# Editing a minibinder against a ribosomal RNA methyltransferase

The target is ribosomal RNA small subunit methyltransferase G from a Clostridiales bacterium.

Target sequence: MNKDELNSALEVAFYENQIADLLTKRAREHLFLLADLLQQESGKYNLTAIKDTPGIIYKHFVDSLLVAEHVPGDSFLIDIGCGAGFPSLPLAIVRPDLNVTALDSVKKKISFVEKCISRLELTNVRCVCARAEKAARTVLRDSFDAVISRALAPLPVLAELSVPFVRPSGIFLAMKGPEGSSELNETRAFPKLGADIPRILTYNLRIDTQLIPRTLIITEKLGKTPDNFPRNFAQIIKKPLL

Starting binder sequence: MIDKYEDRLEEHFVKSGMPVSEARKIIKEAKEIYEKYKEANYDGYSLALNYLMDFLEELGSEGFQDLYDELQ

Modelled complex:
């Protein structure tokens, strides 16, 4: 991957999306390395590296960072279902004040995130390889200032998997596509889990001339989640809280 | 994806004492979870894997840890 071409593409993408101030010299160096690592992994599963470069920049980096301002300062943050490290890794890179826990149940995904942490020498992010409903029954329960998730599950399932991690007075951030408003209208899970009725923010991911609608669902934890939540995974997925 | 491991999953369920018809039902349900949530741009694979693991861990069958690692 040509370093100058990637740097230019990052600058254009961040400028277009009004987050150019997040692209410090250090962030640029880290995001370049992260993009290189992602392309090495994608090369094993995808045959065209050039088609993946815009996807990495916009759909992984920029999309992750459009919500960065909504994470409170100096937060202990957990990312539920982090996948290959999104939004965990971009947030940890541009927000060194955060203490990020990247959680995913899939060992191969966590191993990749650990490789990224080591290669980028990040000191503000760690991994947990666990099922969210089991991890929420450990010392991690009610422990985080902020909990974030992207594209893991429909909102009522996501809420039961995620809200138990939020400490009282902390927040949960659900990153959704344009259907986030209708999902929220159909979801009554949050009060049952100890959270307030969420609010919704709409925004766009700009890719060149395209505007891709996005939503962020935000709620505050009002008190501890009742002890009977989260349920076993089969119960959560087969009978979501409505 | 789950199709690739279907026979091995059934074998592990059956070795743990599950009737074949029940094992096939659980595997079918996991495949339906995968497809439903993949179509909706969610993490269908992780959700389906977690569903399967709810049953496999409860049964505690020997040797399924190797299969679990391969499914990861």
């Amino acid at each position: 991957m040509n370093k100058d071409e990637l740097n230019s593409a990052l600058e254009v993408a961040f400028y277009e999306n009004q987050i150019a101030d997040l692209l410090t010299k250090r962030a640029r160096e880290h995001l370049f390395l992260l993009a290189d690592l992602l392309q090495q992994e994608s090369g094993k599963y995808n045959l065209t590296a050039i088609k993946d470069t815009p996807g990495i920049i916009y759909k992984h980096f920029v999309d992750s960072l459009l919500v960065a301002e909504h994470v409170p300062g100096d937060s202990f943050l957990i990312d539920i279902g982090c996948g290959a490290g999104f939004p965990s890794l971009p947030l940890a890179i541009v927000r060194p004040d955060l203490n990020v826990t990247a959680l995913d149940s899939v060992k191969k995904k966590i191993s990749f995130v650990e490789k990224c942490i080591s290669r980028l020498e990040l000191t503000n992010v760690r991994c947990v390889c666990a099922r969210a409903e089991k991890a929420a029954r450990t010392v991690l329960r009610d422990s985080f200032d902020a909990v974030i998730s992207r594209a893991l599950a429909p909102l009522p399932v996501l809420a039961e998997l995620s809200v138990p991690f939020v400490r009282p007075s902390g927040i949960f951030l659900a990153m959704k596509g344009p259907e986030g408003s209708s999902e929220l209208n159909e979801t009554r899970a949050f009060p049952k889990l100890g959270a307030d009725i969420p609010r919704i923010l709409t925004y766009n991911l700009r890719i060149d001339t395209q505007l891709i609608p996005r939503t962020l669902i935000i709620t505050e934890k009002l008190g501890k989640t009742p002890d009977n939540f989260p349920r076993n995974f089969a119960q959560i997925i087969k009978k979501p809280l409505l | 994806m789950i199709d690739k491991y279907e026979d091995r999953l059934e074998e592990h369920f059956v070795k743990s004492g599950m009737p074949v018809s029940e094992a096939r039902k659980i595997i079918k349900e996991a495949k339906e979870i995968y497809e439903k949530y993949k179509e909706a741009n969610y993490d269908g694979y992780s959700l389906a894997l977690n569903y399967l693991m709810d049953f496999l861990e409860e049964l505690g069958s020997e040797g399924f840890q190797d299969l679990y690692d391969e499914l990861q």

Every structure described here, and every gain, loss or tie in binding, is computed rather than measured.

## 1. M53Q+Q72G

In the starting binder, our first incumbent, M53 on helix 3 grazes target R131, while the terminal Q72 rests against target V106 and K107 and hydrogen-bonds to the K107 backbone. The M53Q+Q72G variant is predicted to bind the target worse.

Q53 settles against R131, but G72 only brushes the target. Removing the terminal side chain probably costs more than the new packing returns.

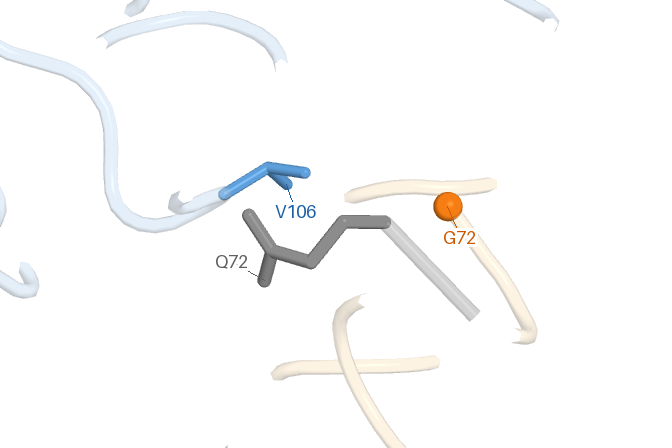
Q72G near target V106, with the old binder laid onto the new pose; in close-ups, old side chains are gray, new ones orange and target residues blue. Here and below, any dashes link polar atoms that lie close in one sampled model; some don't hold up in repeat predictions, and the text doesn't count them.

## 2. S46K+Y51H

On helix 3, S46 hydrogen-bonds to target K109, and Y51 lies across target F233, A234, I237 and K238. S46K+Y51H yields a binder expected to grip the target far less firmly than the incumbent.

No reliable pose emerges. Lysine may be repelled by K109, and histidine may cover the largely hydrophobic patch less well.

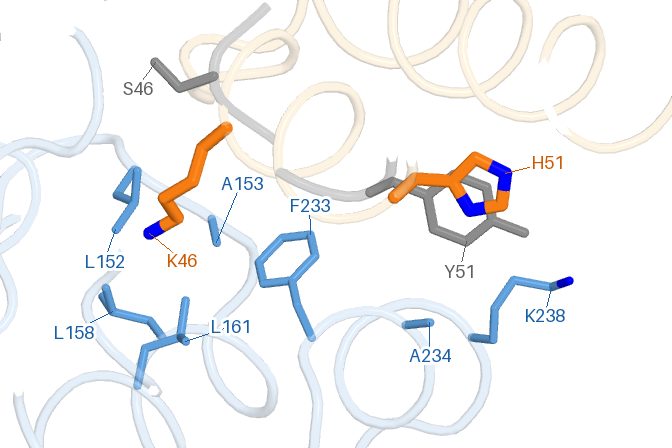
Y51H and S46K laid onto the incumbent's pose, with target residues including L152, F233, A234 and K238.

## 3. D43V+L47D

Binder loop residue D43 forms a salt bridge with target K109 and backbone hydrogen bonds with target A151 and L152. L47, on helix 3, contacts target A153 and F233. If D43V+L47D is made, predicted binding is much poorer.

The binder cannot be placed with confidence. Plausibly, valine forfeits the charge pairing while aspartate brings a charge into nonpolar surroundings.

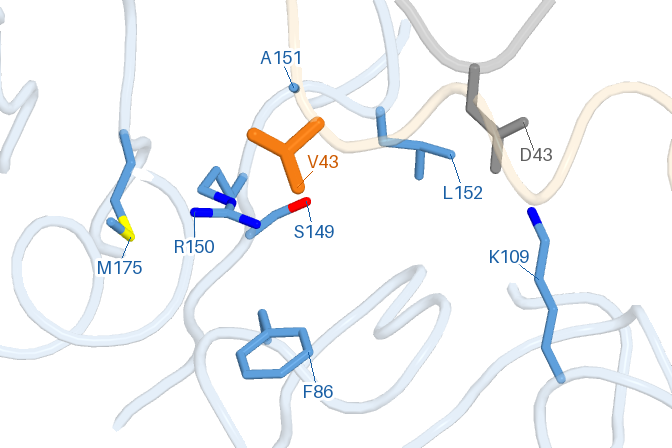
D43V laid onto the incumbent's pose, with target residues including K109, A151 and L152.

## 4. D43E+L49F

Besides pairing with target K109, binder D43 sits near the like-charged target D104. L49, on helix 3, skims target V106. Set against the incumbent, D43E+L49F shows far inferior computed binding.

Its geometry is uncertain. Both side chains grow, so crowding is possible, but neither edit can be singled out.

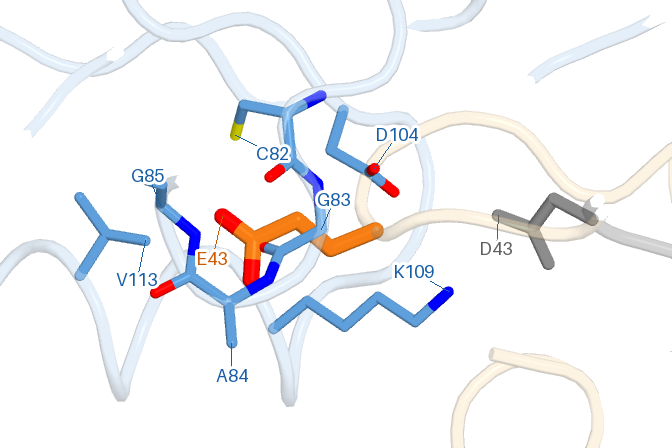
D43E laid onto the incumbent's pose, with target residues including D104, K109 and V113.

## 5. L47W+Q72L

Binder L47 meets target A153 and F233, and Q72 meets target V106 and K107. Put simply, L47W+Q72L is predicted to make this binder stick less tightly.

There is no trustworthy pose to inspect. Tryptophan may be too bulky here, and leucine's side chain cannot hydrogen-bond as glutamine's can.

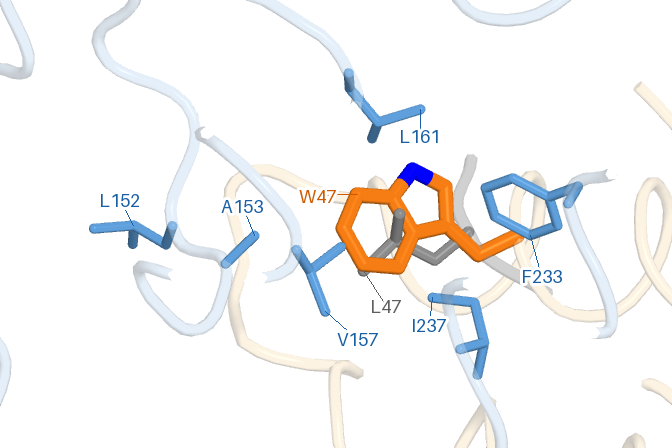
L47W with target residues including A153, F233 and I237.

## 6. D43Q+D54E

Binder D43 pairs with target K109. D54, on helix 3, pairs with target R131, lies near target E133 and hydrogen-bonds to the backbone of target F233 and A234. Grafting D43Q+D54E onto the incumbent greatly loosens its modelled grip.

The new contacts are unresolved. Glutamine removes a charge, and the longer glutamate may fit poorly against the target backbone.

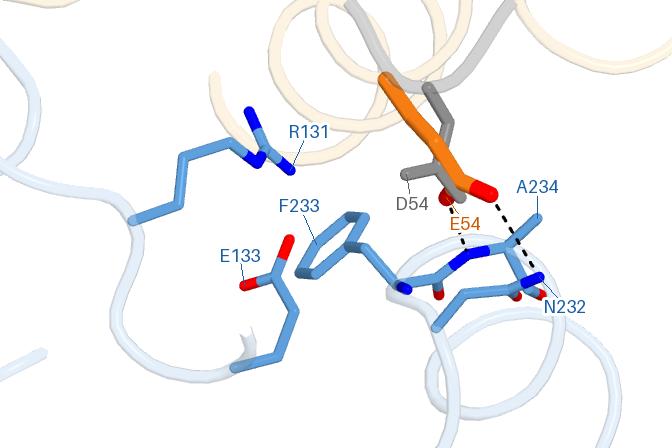
D54E with target R131, E133, N232, F233 and A234.

## 7. Y37L+D43T

Y37, on helix 2, leans on target P154 and I237, while D43 holds target K109, A151 and L152. The Y37L+D43T variant is predicted to bind far worse.

Again the placement is unreliable. Leucine offers less surface than tyrosine, and the branched, uncharged threonine may disturb the binder's loop.

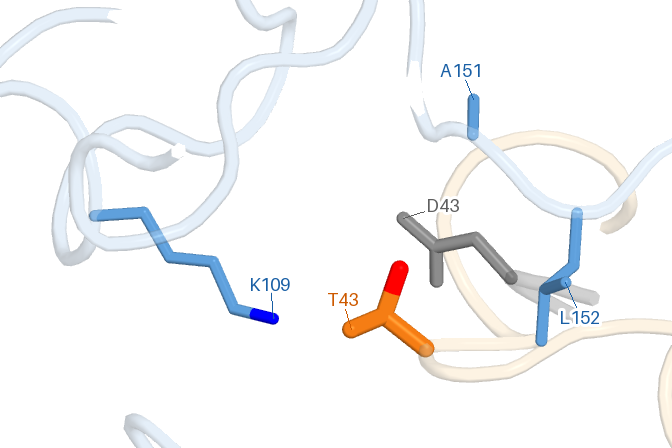
D43T with target K109, A151 and L152.

## 8. Y37K+M53R

Binder Y37 spans target P154 and I237, and M53 just reaches target R131. Y37K+M53R yields a binder expected to grip less firmly than the incumbent.

K37 keeps P154 but loses I237, and R53 makes only glancing contact. The binder shifts, parting D43 from target K109 and A151, and L47 from target F233. Losing the ring, or adding positive charge near R131, could explain the movement.

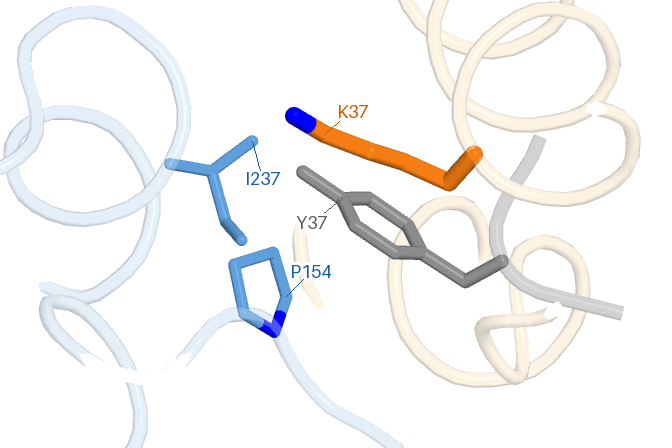
Y37K with target P154 and I237.

## 9. Y42L+S46V

Binder loop residue Y42 covers target A151 through P154 and hydrogen-bonds to target E183, while S46 bonds to target K109. If Y42L+S46V is made, predicted binding is poorer.

L42 scarcely reaches the target, V46 finds no lasting partner, and neighbouring D43 loses its backbone hydrogen bonds. New contacts from helix 4 apparently cannot offset the missing ring and hydroxyls.

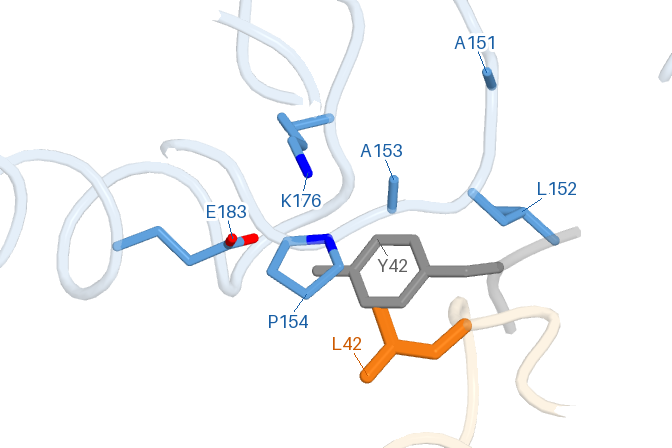
Y42L with target A151 through P154, K176 and E183.

## 10. Q65F+D69Q

On helix 4, Q65 has no stable target contact, and D69 forms a salt bridge with target K107. Set against the incumbent, Q65F+D69Q shows far superior computed binding. Both edits are carried forward.

F65 lies against K107, while Q69 contacts target V106 and K107 and hydrogen-bonds to the backbone of target S105 and K107. Elsewhere, binder L47 gains target I237, and D43 loses its bonds to target K109 and A151. An aromatic ring along lysine's hydrocarbon stem, together with an amide bonded to backbone, probably outweighs the salt bridges, though each edit's share is unknown.

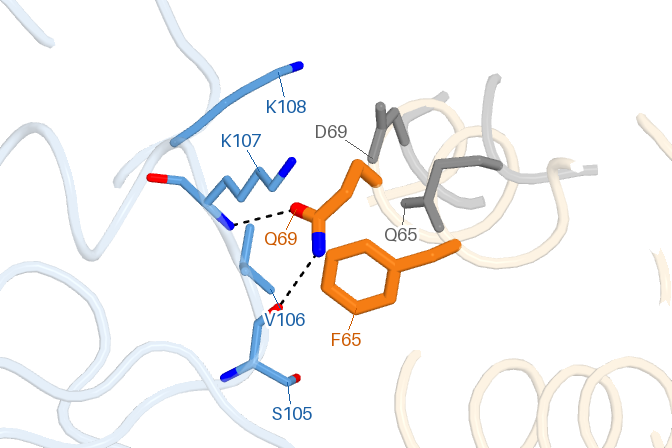
D69Q and Q65F with target S105 through K108, the old binder laid onto the new pose.

## 11. M1E+E57D

Binder M1 has no persistent target partner, while E57, on helix 3, forms salt bridges with target R131 and K134. Put simply, M1E+E57D is predicted to leave this binder sticking about as before, so the incumbent stays.

E1 remains unengaged, and the shorter D57 keeps only K134. This suggests that the bridge to R131 is dispensable.

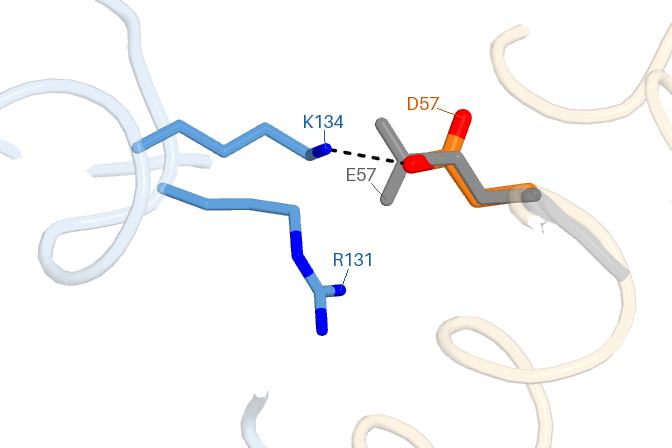
E57D with target R131 and K134.

## 12. E57S+Q72R

Binder E57 pairs with target R131 and K134, and Q72 now rests only on target V106. Grafting E57S+Q72R onto the incumbent greatly loosens its modelled grip.

R72 keeps V106 and adds a hydrogen bond to target S105, but S57 disengages. Since aspartate is tolerated at 57, losing the negative charge is a likely cause, although arginine may contribute.

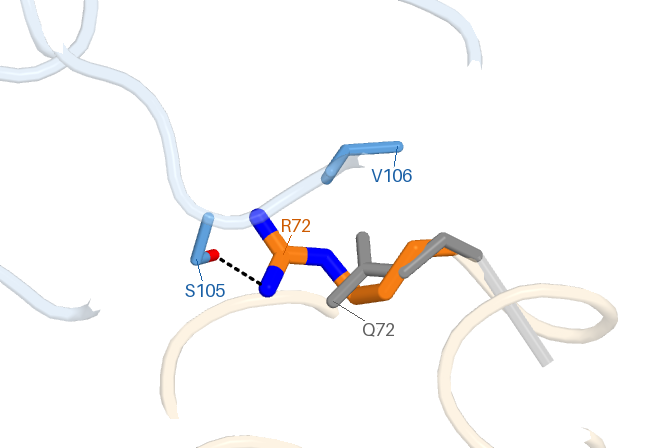
Q72R with target S105 and V106.

## 13. D43E+Q69N

Binder D43 retains a backbone hydrogen bond to target L152, and Q69 engages target S105 through K107. The D43E+Q69N variant is predicted to bind far worse.

E43 preserves the bond, whereas N69 merely brushes target K108. Asparagine seems too short to reach the target backbone. However, every variant altering D43 has fared badly, so that edit may share the blame.

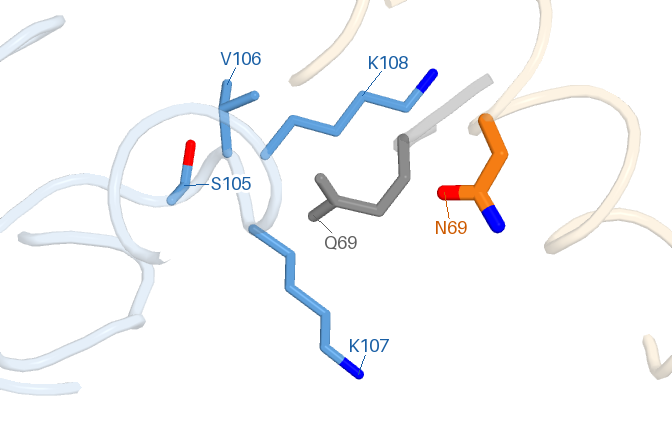
Q69N with target S105 through K108.

## 14. I26K+D54S

I26, on helix 2, makes no lasting target contact. D54 pairs with target R131, nestles against target N232 through A234, bonds to the A234 backbone and sits near target E133. I26K+D54S yields a binder expected to grip more firmly, and it becomes the incumbent.

K26 is also unengaged, and S54 touches the target only lightly. Meanwhile, binder N50 gains a hydrogen bond to R131, and E57 settles against target K134. Serine may relieve repulsion from E133 and free R131, but an indirect effect of K26 cannot be excluded.

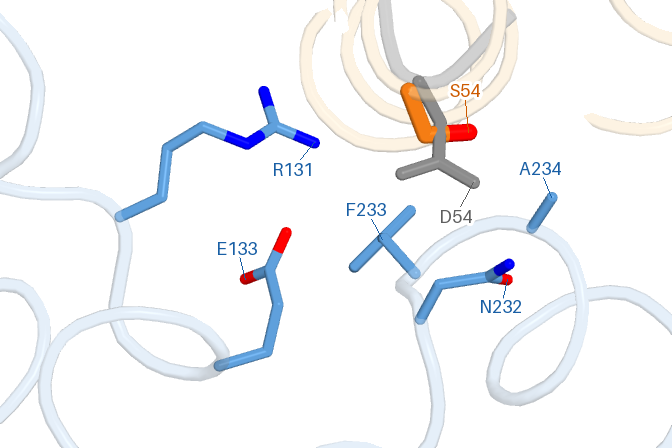
D54S with target R131, E133, N232, F233 and A234.

## 15. A40T+Q72Y

Binder loop residue A40 grazes target L152, and Q72 rests on target V106. If A40T+Q72Y is made, predicted binding is poorer.

Y72 keeps V106, T40 has no stable partner, and binder N41 loses target E179. Threonine may unsettle the binder's loop, though these small contact changes do not clearly explain the result.

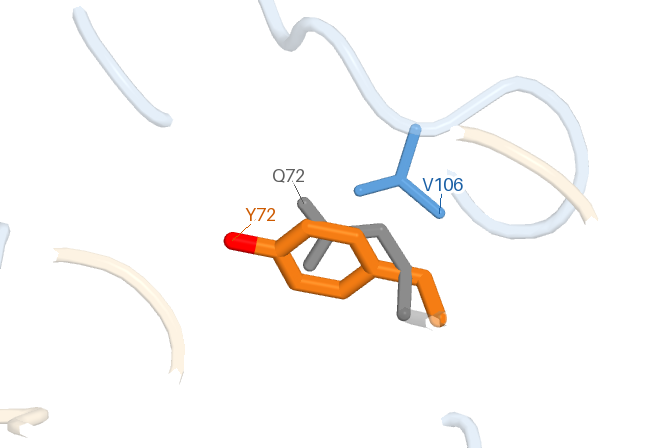
Q72Y with target V106.

## What this target wants from a binder

The best design combines Q65F+D69Q with I26K+D54S and is predicted to bind far better than the start.

Final sequence: MIDKYEDRLEEHFVKSGMPVSEARKKIKEAKEIYEKYKEANYDGYSLALNYLMSFLEELGSEGFFDLYQELQ

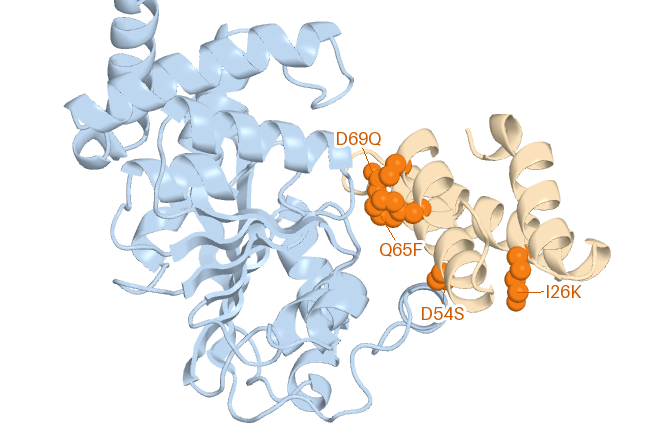
The whole final complex, with the target pale blue, the binder pale orange and side chains that differ from the start as orange spheres.

The predictions favor aromatic and hydrophobic side chains over target A153, P154, A234 and I237, supplied by binder I33, Y37, Y42, L47, Y51 and F55, with Y42 also hydrogen-bonding to target E183. Beside target S105 through K107, they favor phenylalanine at binder position 65 together with glutamine at 69. Near target R131 and K134, they favor an acid at 57 and apparently a small neutral residue at 54, with binder N50 bonding to R131.

They also favor keeping binder D43, whose backbone pairs with target L152, and Q72 against target V106. Changes to avoid include replacing the tyrosines at 37, 42 and 51, putting charge or great bulk at 47, neutralizing 57 and shortening 69. Because every variant carries paired edits, each single-position preference remains an inference.